The target is glyoxalase from Hyphomonadaceae.

Target sequence: MIGYQMVGTNDVHKAVEFYNQLMPVLGAKPAMKFGEHGQGYAFASGQLFAVNTPGNKEPATIGNGQMTAFKVDSPEIVAAAHAKALELGGTCEGEPGPRGEFGDFSYFRDLDGNKLAVFYMKG

Starting nanobody, numbered sequentially along the chain: EVQLVESGGGLVQPGRSLTLSCAASGFTIIGFMVGWYRQAPGKQRELVAAILGSDPRYADSVKGRFTISRDNAKNSIYLQMNSLRPEDTALYYCAAMRPINGEVYWGQGTQVTVSS

In silico complex, binder last:
């Protein structure tokens, strides 16, 4: 079980505005502030997601081939999260919908280009 | 070239068992969501069983009778079908979904016919 996941940003103010509005759609609440460096969000199950400036103080970069995927409880949340992310200036990487009936998936990038997915699998 | 090739289909009597195999080539199934689907004549294709890693899911109609498994070392996916019924008659497809973008690869299918 992953206990926490972190992604980098080069504009903390814009990133926090983005995730403050996106994360409640996914069922997470703001949990920790990292001052001028970022923000953490907690799910009811105890897992954490955070966005912050890199610890080495160099510019954040996208890890090629990396993605954070959020499991949610309905296809409606999959669609709502994607729509919210695009409304907030994120980029579509795959519209919400079924993927070979494995489940409903949507894919997008945040303002720094970090890739995210939201998915629902019945069962 | 990415391929999924099913084998093990055939004609069987009701109540008997059959094992389907799916060999993957051109990619490793490690990290993919994998599954078995079926399509009966005149019906829509339906999920039979799916697995992400070691977490299997089953259609209600096959729970307790069918078991999906994967062997990463052999790059293969299996469906053990027990207590077969005439309504299990269908073309069975292996499928794999690439989680990072949702791309799905399909096999050509193997026919299973359950009749007396």

Every structure here is a prediction, and every binding outcome is inferred from those models rather than measured.

The first mutant combines G35I in the binder's CDR1 with A50S in CDR2. In the starting design, our initial baseline, G35 only grazes target F102, while A50 rests against it. The pair is predicted to be tolerated, with binding about the same, and is not carried forward. I35 now meets target E101 and F102, while S50 has no steady contact. Elsewhere, binder L52 and M97 gain contacts, but Y37 lets go of target F102 and R57 of target M121. The gains and losses may simply cancel.

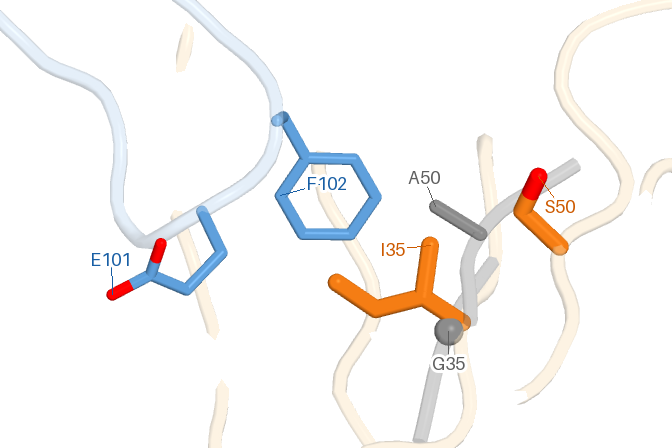
G35I and A50S beside target E101 and F102, with old side chains in gray, new ones in orange and target residues in blue. These views use one predicted model apiece and draw its polar contacts as dashes; some don't hold up in repeat predictions, and the text doesn't count them.

The next mutant carries R57N in CDR2 and N101L in CDR3. Binder R57 hydrogen-bonds to the backbone of target F102 and K122 and lies against M121, whereas N101 only brushes target R99 and Y107. Predicted affinity falls, and the baseline stands. The mutant cannot be placed reliably on the target, so there are no new contacts to read. Asparagine is probably too short to replace arginine's bonds, although either substitution could be responsible.

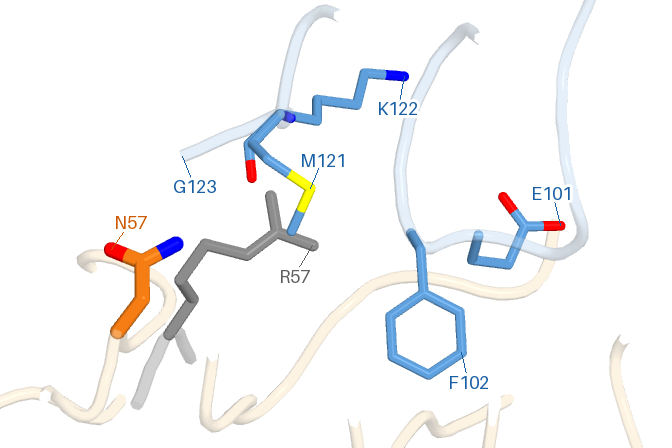
R57N with target E101, F102, M121, K122 and G123.

N101Y changes only that lightly engaged asparagine, putting an aromatic ring near target R99 and Y107. It is predicted to be damaging, and no dependable binding mode emerges. The sparse contacts of N101 do not explain this. A small polar residue may help CDR3 hold its shape, so a position can matter while touching very little.

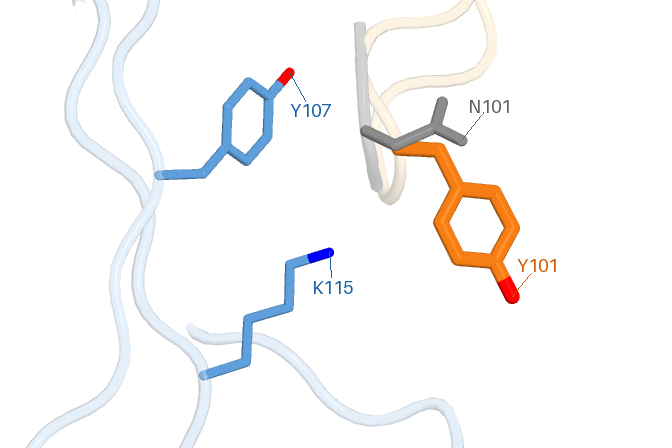
N101Y near target Y107 and K115.

M97V shortens a CDR3 side chain that lies against the rings of target F102 and F105. Predicted binding is weaker, and the binder's placement becomes uncertain. Valine is still hydrophobic, but it branches close to the backbone and probably cannot reach as far toward the two rings.

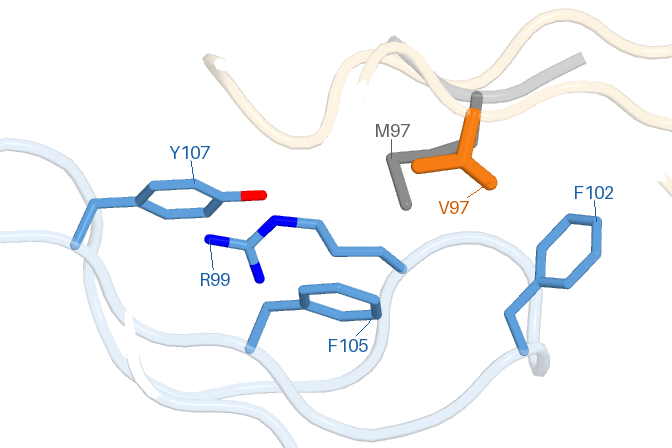
M97V among target R99, F102, F105 and Y107.

With N101M, the binder asparagine at the fringe of target R99 and Y107 becomes a flexible, nonpolar residue. Predicted affinity is lower than the baseline's, again without a well-defined complex. Since methionine and tyrosine both do poorly, the cause is more likely added bulk or the loss of asparagine itself than anything peculiar to a ring.

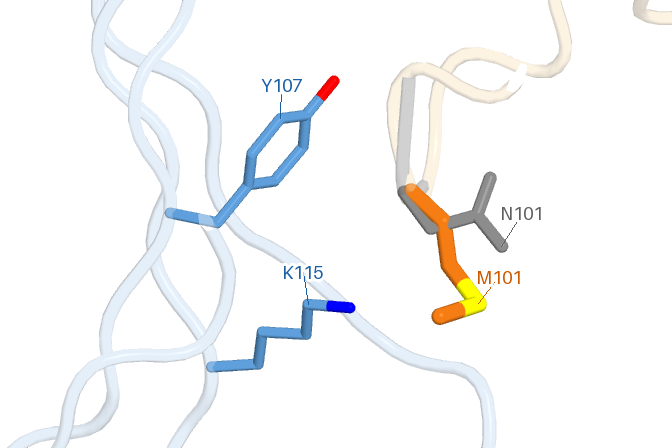
N101M near target Y107 and K115.

G102L adds a side chain to a CDR3 glycine whose backbone hydrogen-bonds to target Y107. Predicted affinity falls sharply, and the model offers no trustworthy arrangement of the two proteins. Glycine fits tight spaces and adopts backbone angles that other residues resist, and leucine may forfeit either advantage.

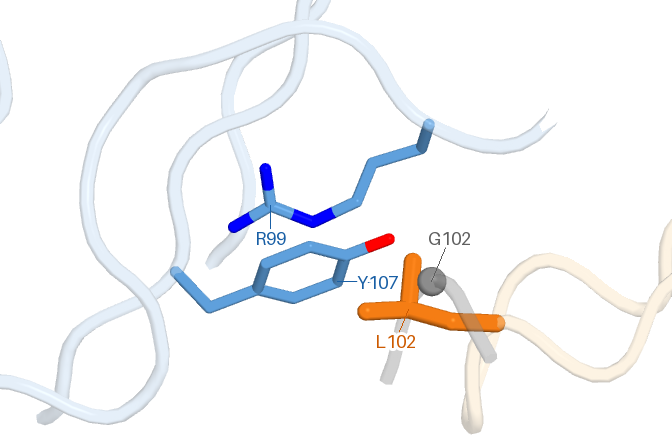
G102L beside target R99 and Y107.

Another mutant pairs G102L with V104L, changing both the glycine bonded to target Y107 and a CDR3 valine that leans on target R99. The combination is predicted to be severely damaging and yields no reliable complex. G102L alone is already very costly, so we learn only that V104L does not rescue it.

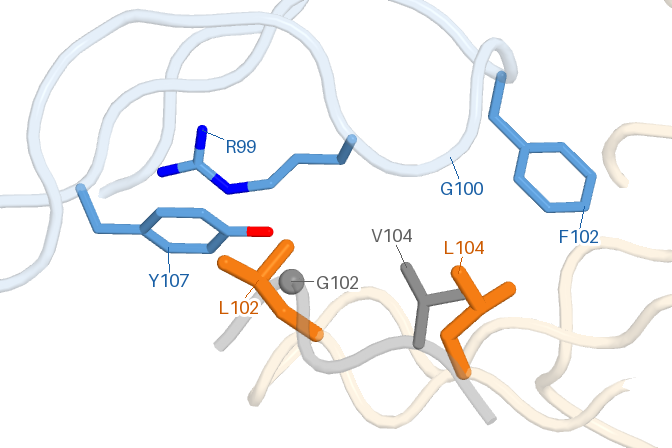
G102L and V104L with target R99, G100, F102 and Y107.

P99L replaces a CDR3 proline that also hydrogen-bonds to target Y107 through its backbone. The substitution is predicted to improve binding, and this mutant becomes the baseline. L99 keeps the bond, and the new contacts appear elsewhere: binder R57 against target G123, and binder M97 against target R99. Removing proline's ring may let the loop settle differently, which would make the benefit indirect.

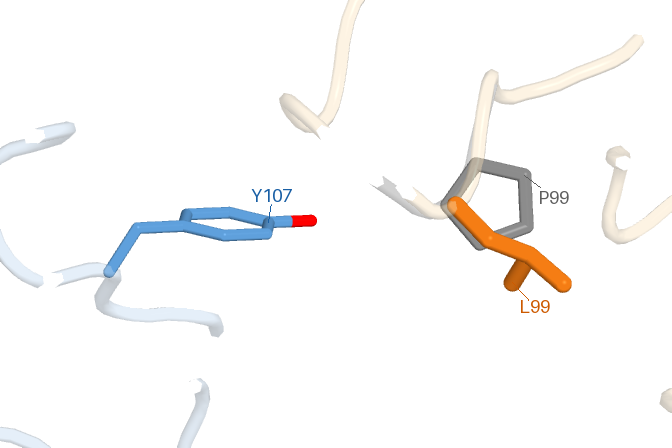
P99L next to target Y107.

At the base of CDR3, A95F puts a large ring in place of a methyl group that touches target F102. Predicted binding is much weaker, with no credible placement of the binder. Alanine probably leaves just enough room for the target's ring, and a second phenylalanine would compete for that space.

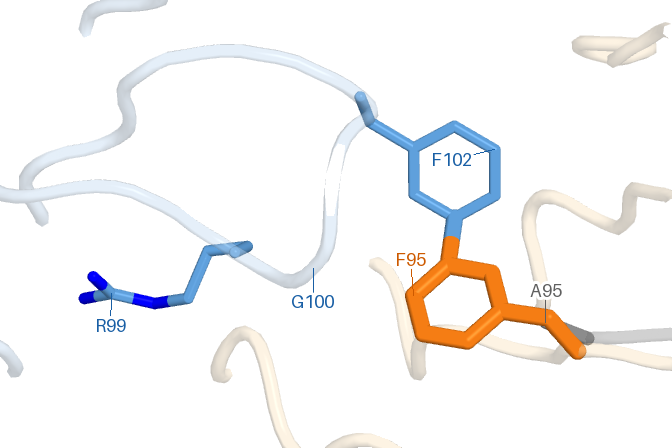
A95F with target R99, G100 and F102.

G35E and D55G come together. Binder G35 is in marginal contact with target F102, and D55 in CDR2 forms a salt bridge with target K71. The pair is predicted to impair binding, and the complex is too uncertain to interpret. Glycine cannot make the salt bridge, while glutamate would bring a negative charge near target E101 and the nonpolar F102. Either could account for the loss.

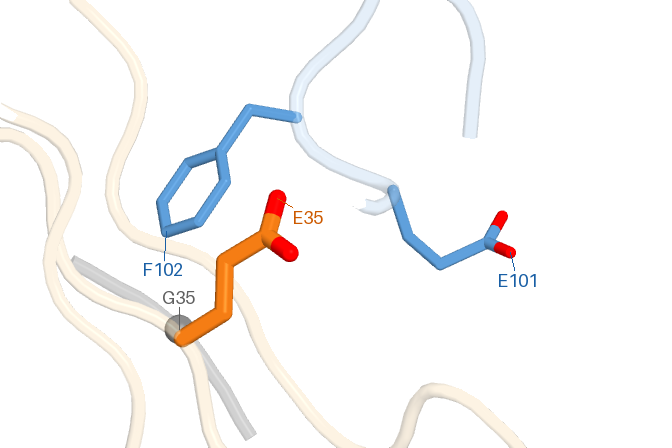
G35E beside target E101 and F102.

M33Y alters a CDR1 methionine lying against target F102 and M121, and the accompanying G102A adds a methyl group to the glycine bonded to target Y107. Predicted affinity is lower. Y33 keeps methionine's partners, reaches target F105 and hydrogen-bonds to the backbone of target F102. A102 retains its bond and presses on target R99 and Y107, while binder V104 loses its contact with that arginine. The extra bulk may shift CDR3 unfavorably, though the two effects cannot be separated. Additional contacts do not guarantee a better fit.

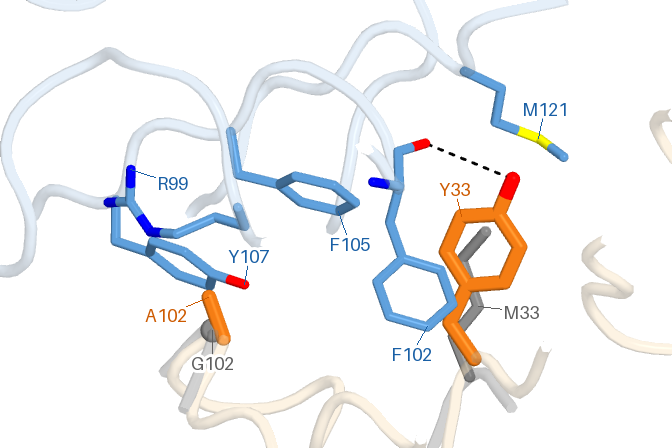
M33Y and G102A among target R99, F102, F105, Y107 and M121.

V104I adds one carbon to the binder valine resting on target R99. Predicted affinity rises, and the substitution joins P99L in the baseline. I104 still meets target R99 and now extends to F102 as well. Isoleucine keeps valine's branching near the backbone, so it probably covers more of the target's ring without disturbing the local shape.

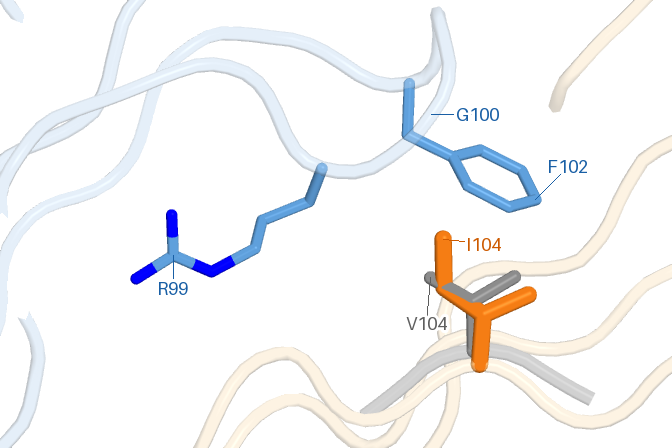
V104I with target R99, G100 and F102.

G35L is next combined with R57V. Binder G35 skims target F102. In the current baseline, R57 lies along target M121 and hydrogen-bonds to the backbone of G123, although it also sits near the like charge of target K71. This mutant is predicted to be highly damaging, and its binding mode is unresolved. Any relief of charge repulsion is apparently outweighed, perhaps by the loss of arginine's reach and bonding, perhaps by crowding from leucine.

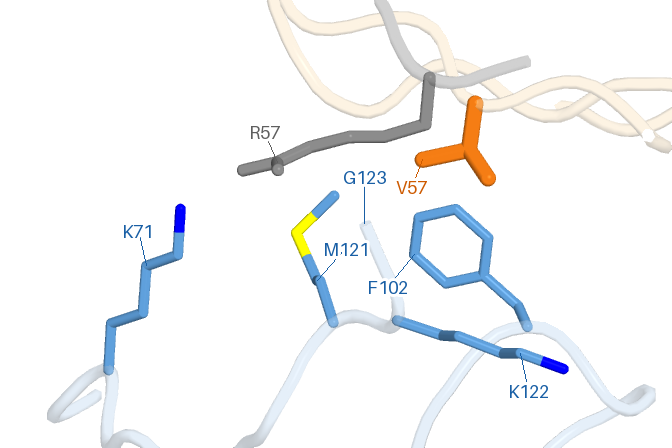
R57V with target K71, F102, M121, K122 and G123.

M97W and N101I change two CDR3 residues: the methionine nestled against target R99, F102 and F105, and the asparagine just touching target R99 and Y107. Predicted affinity falls steeply, leaving no dependable structure to inspect. Tryptophan may be too large for methionine's space, but other replacements of N101 are unfavorable on their own, so both substitutions may contribute.

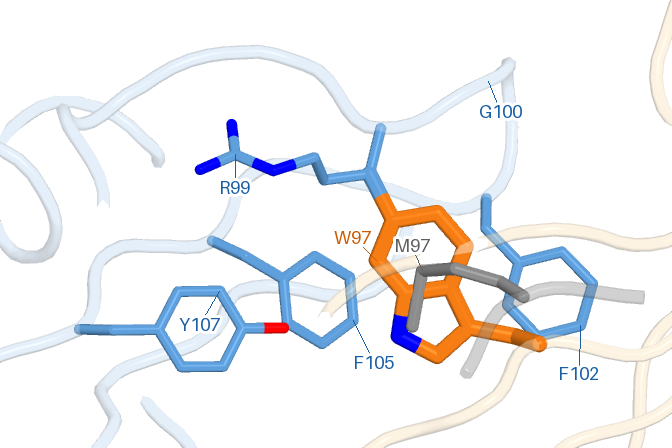
M97W among target R99, G100, F102, F105 and Y107.

M97L revisits that methionine, this time with I100E. Binder I100, also in CDR3, contacts target G65, M67 and K115, and its backbone hydrogen-bonds to the lysine. The pair is predicted to be advantageous, and both substitutions enter the baseline. L97 preserves the contacts with target R99, F102 and F105, while E100 keeps only the backbone bond. The contacts do not explain the gain. Leucine may fill the same space with less flexibility, or glutamate may benefit from the positive charge of target K115, though no salt bridge is seen.

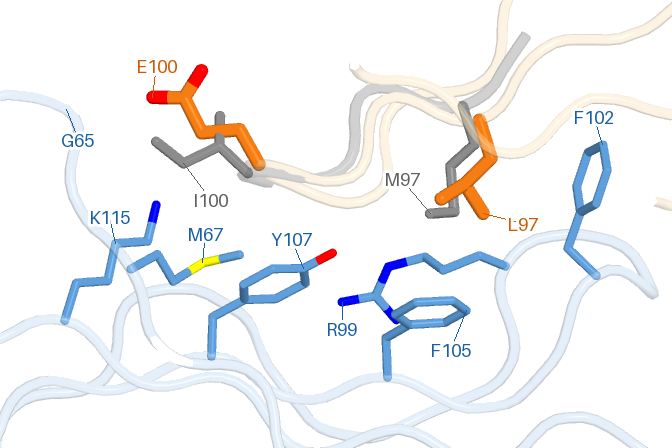
M97L and I100E with target G65, M67, R99, F102, F105, Y107 and K115.

F32Y and E100Y introduce two tyrosines. Binder F32 in CDR1 has no consistent contact with the target, and E100 offers only its backbone bond to target K115. Predicted binding is stronger, making this the new baseline. Y100 keeps the bond and restores packing against target G65, M67 and K115, while Y32 remains unengaged. A broad ring covering that patch is the likelier source of the gain, but neither substitution is tested alone.

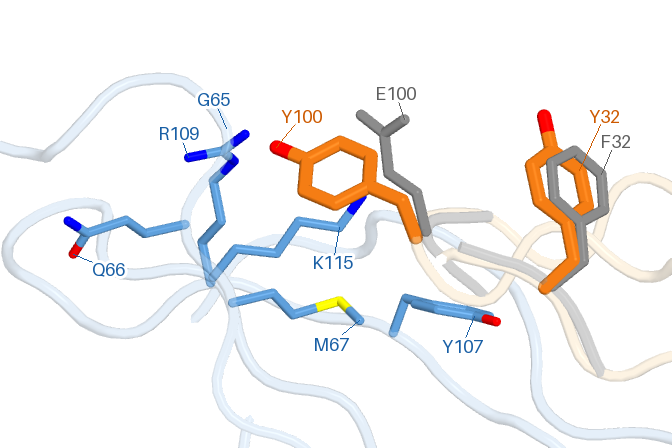
E100Y and F32Y, with target G65, Q66, M67, Y107, R109 and K115.

A50V enlarges the CDR2 alanine that sits against target F102. It is predicted to impair binding and is not kept. V50 touches the same ring, so the contacts reveal no obvious cause. Because serine is tolerated here alongside G35I, a reasonable inference is that the position suits a small residue and that valine crowds it.

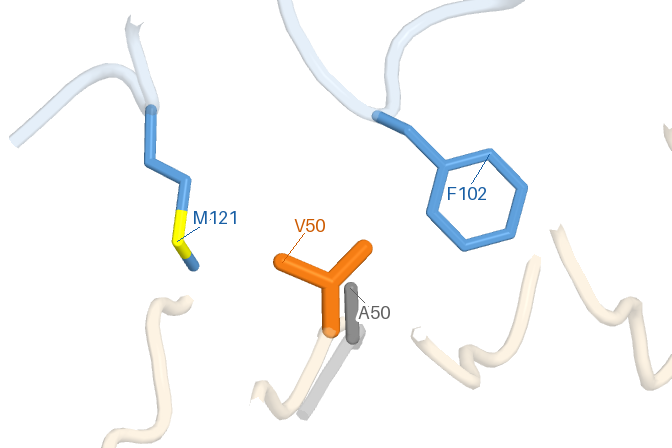
A50V beside target F102 and M121.

L99Y and Y100F alter neighbors in CDR3. L99 bonds to target Y107 through its backbone, while Y100 covers target G65, M67 and K115 and makes a backbone bond to the lysine. Predicted affinity is far lower, so the baseline is retained. All of those contacts persist, leaving the large drop unexplained. A ring at binder position 99 may strain the loop, or the hydroxyl of Y100 may matter in a way the contacts do not capture.

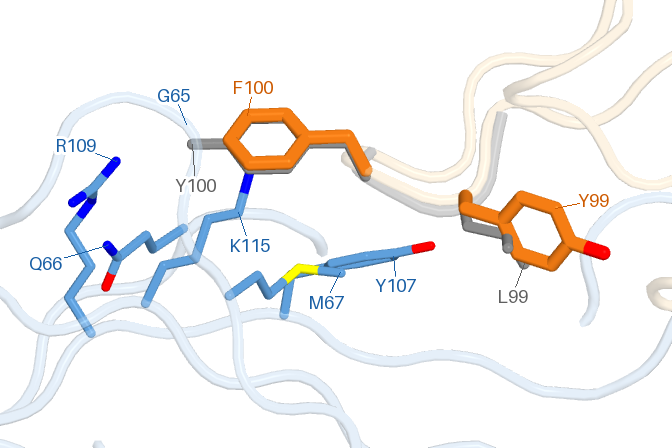
Y100F and L99Y with target G65, Q66, M67, Y107, R109 and K115.

S54E places a negative charge on a CDR2 position that makes no lasting contact with the target. Predicted binding is essentially unchanged, and the baseline keeps its serine. E54 finds no steady partner either, probably because it faces solvent.

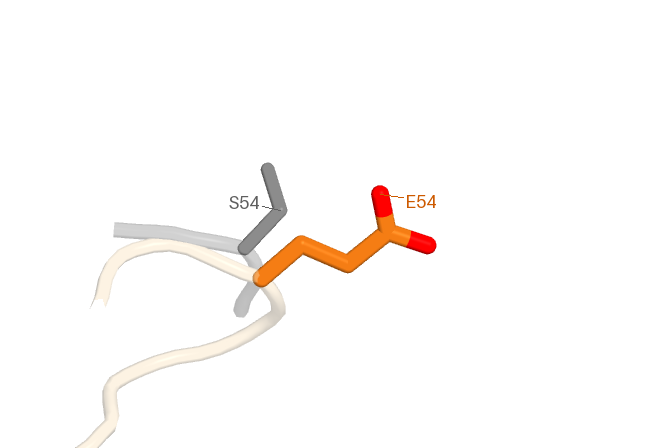
S54E, with no target residue close enough to be drawn.

The best design in the series carries F32Y, M97L, P99L, I100Y and V104I relative to the start. Its predicted binding is much stronger than that of the starting design, and its interface is modelled with confidence.

Its sequence is: EVQLVESGGGLVQPGRSLTLSCAASGFTIIGYMVGWYRQAPGKQRELVAAILGSDPRYADSVKGRFTISRDNAKNSIYLQMNSLRPEDTALYYCAALRLYNGEIYWGQGTQVTVSS

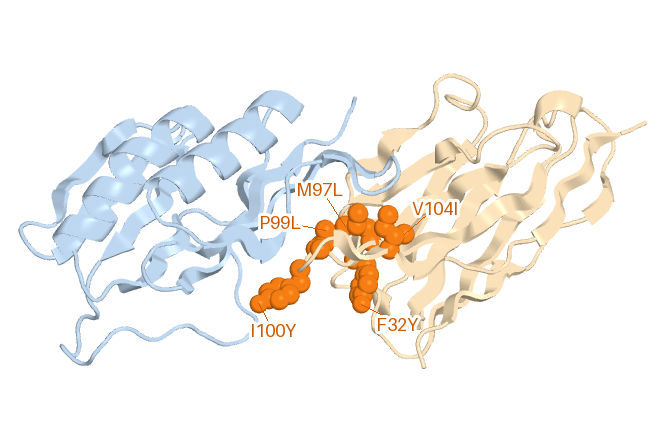
The whole final complex, with the target in pale blue, the binder in pale orange and side chains that differ from the start as orange spheres.

The predictions favor a binder that surrounds target F102 with closely fitted, mostly nonpolar side chains. Binder M33, Y37, A50, A95, L97 and I104 all meet this residue, and size matters as much as hydrophobicity: alanine is preferred at 50 and 95, leucine fits at 97, and isoleucine supplies useful reach at 104. The binder's framework takes part too, with Y37 hydrogen-bonding to the backbone of target E101 and F102, and L47 contacting target E101.

Along CDR3, the models favor backbone hydrogen bonds from binder positions 99 and 102 to target Y107, and from position 100 to target K115. The best-ranked loop has leucine at 99, a tyrosine at 100 that covers target G65 and M67, asparagine at 101 and glycine at 102. In CDR2, the favored design keeps L52 against target F119 and M121, the acidic D55 paired with target K71, and the long R57 bonded to the backbone of target M121 and K122.

The predictions argue against larger side chains at binder positions 50, 95 and 102, valine at 97, and bulky or nonpolar replacements for N101. Tryptophan at 97, the L99Y and Y100F pair, and the loss of D55 or R57 also look unfavorable, though that evidence comes only from double mutants.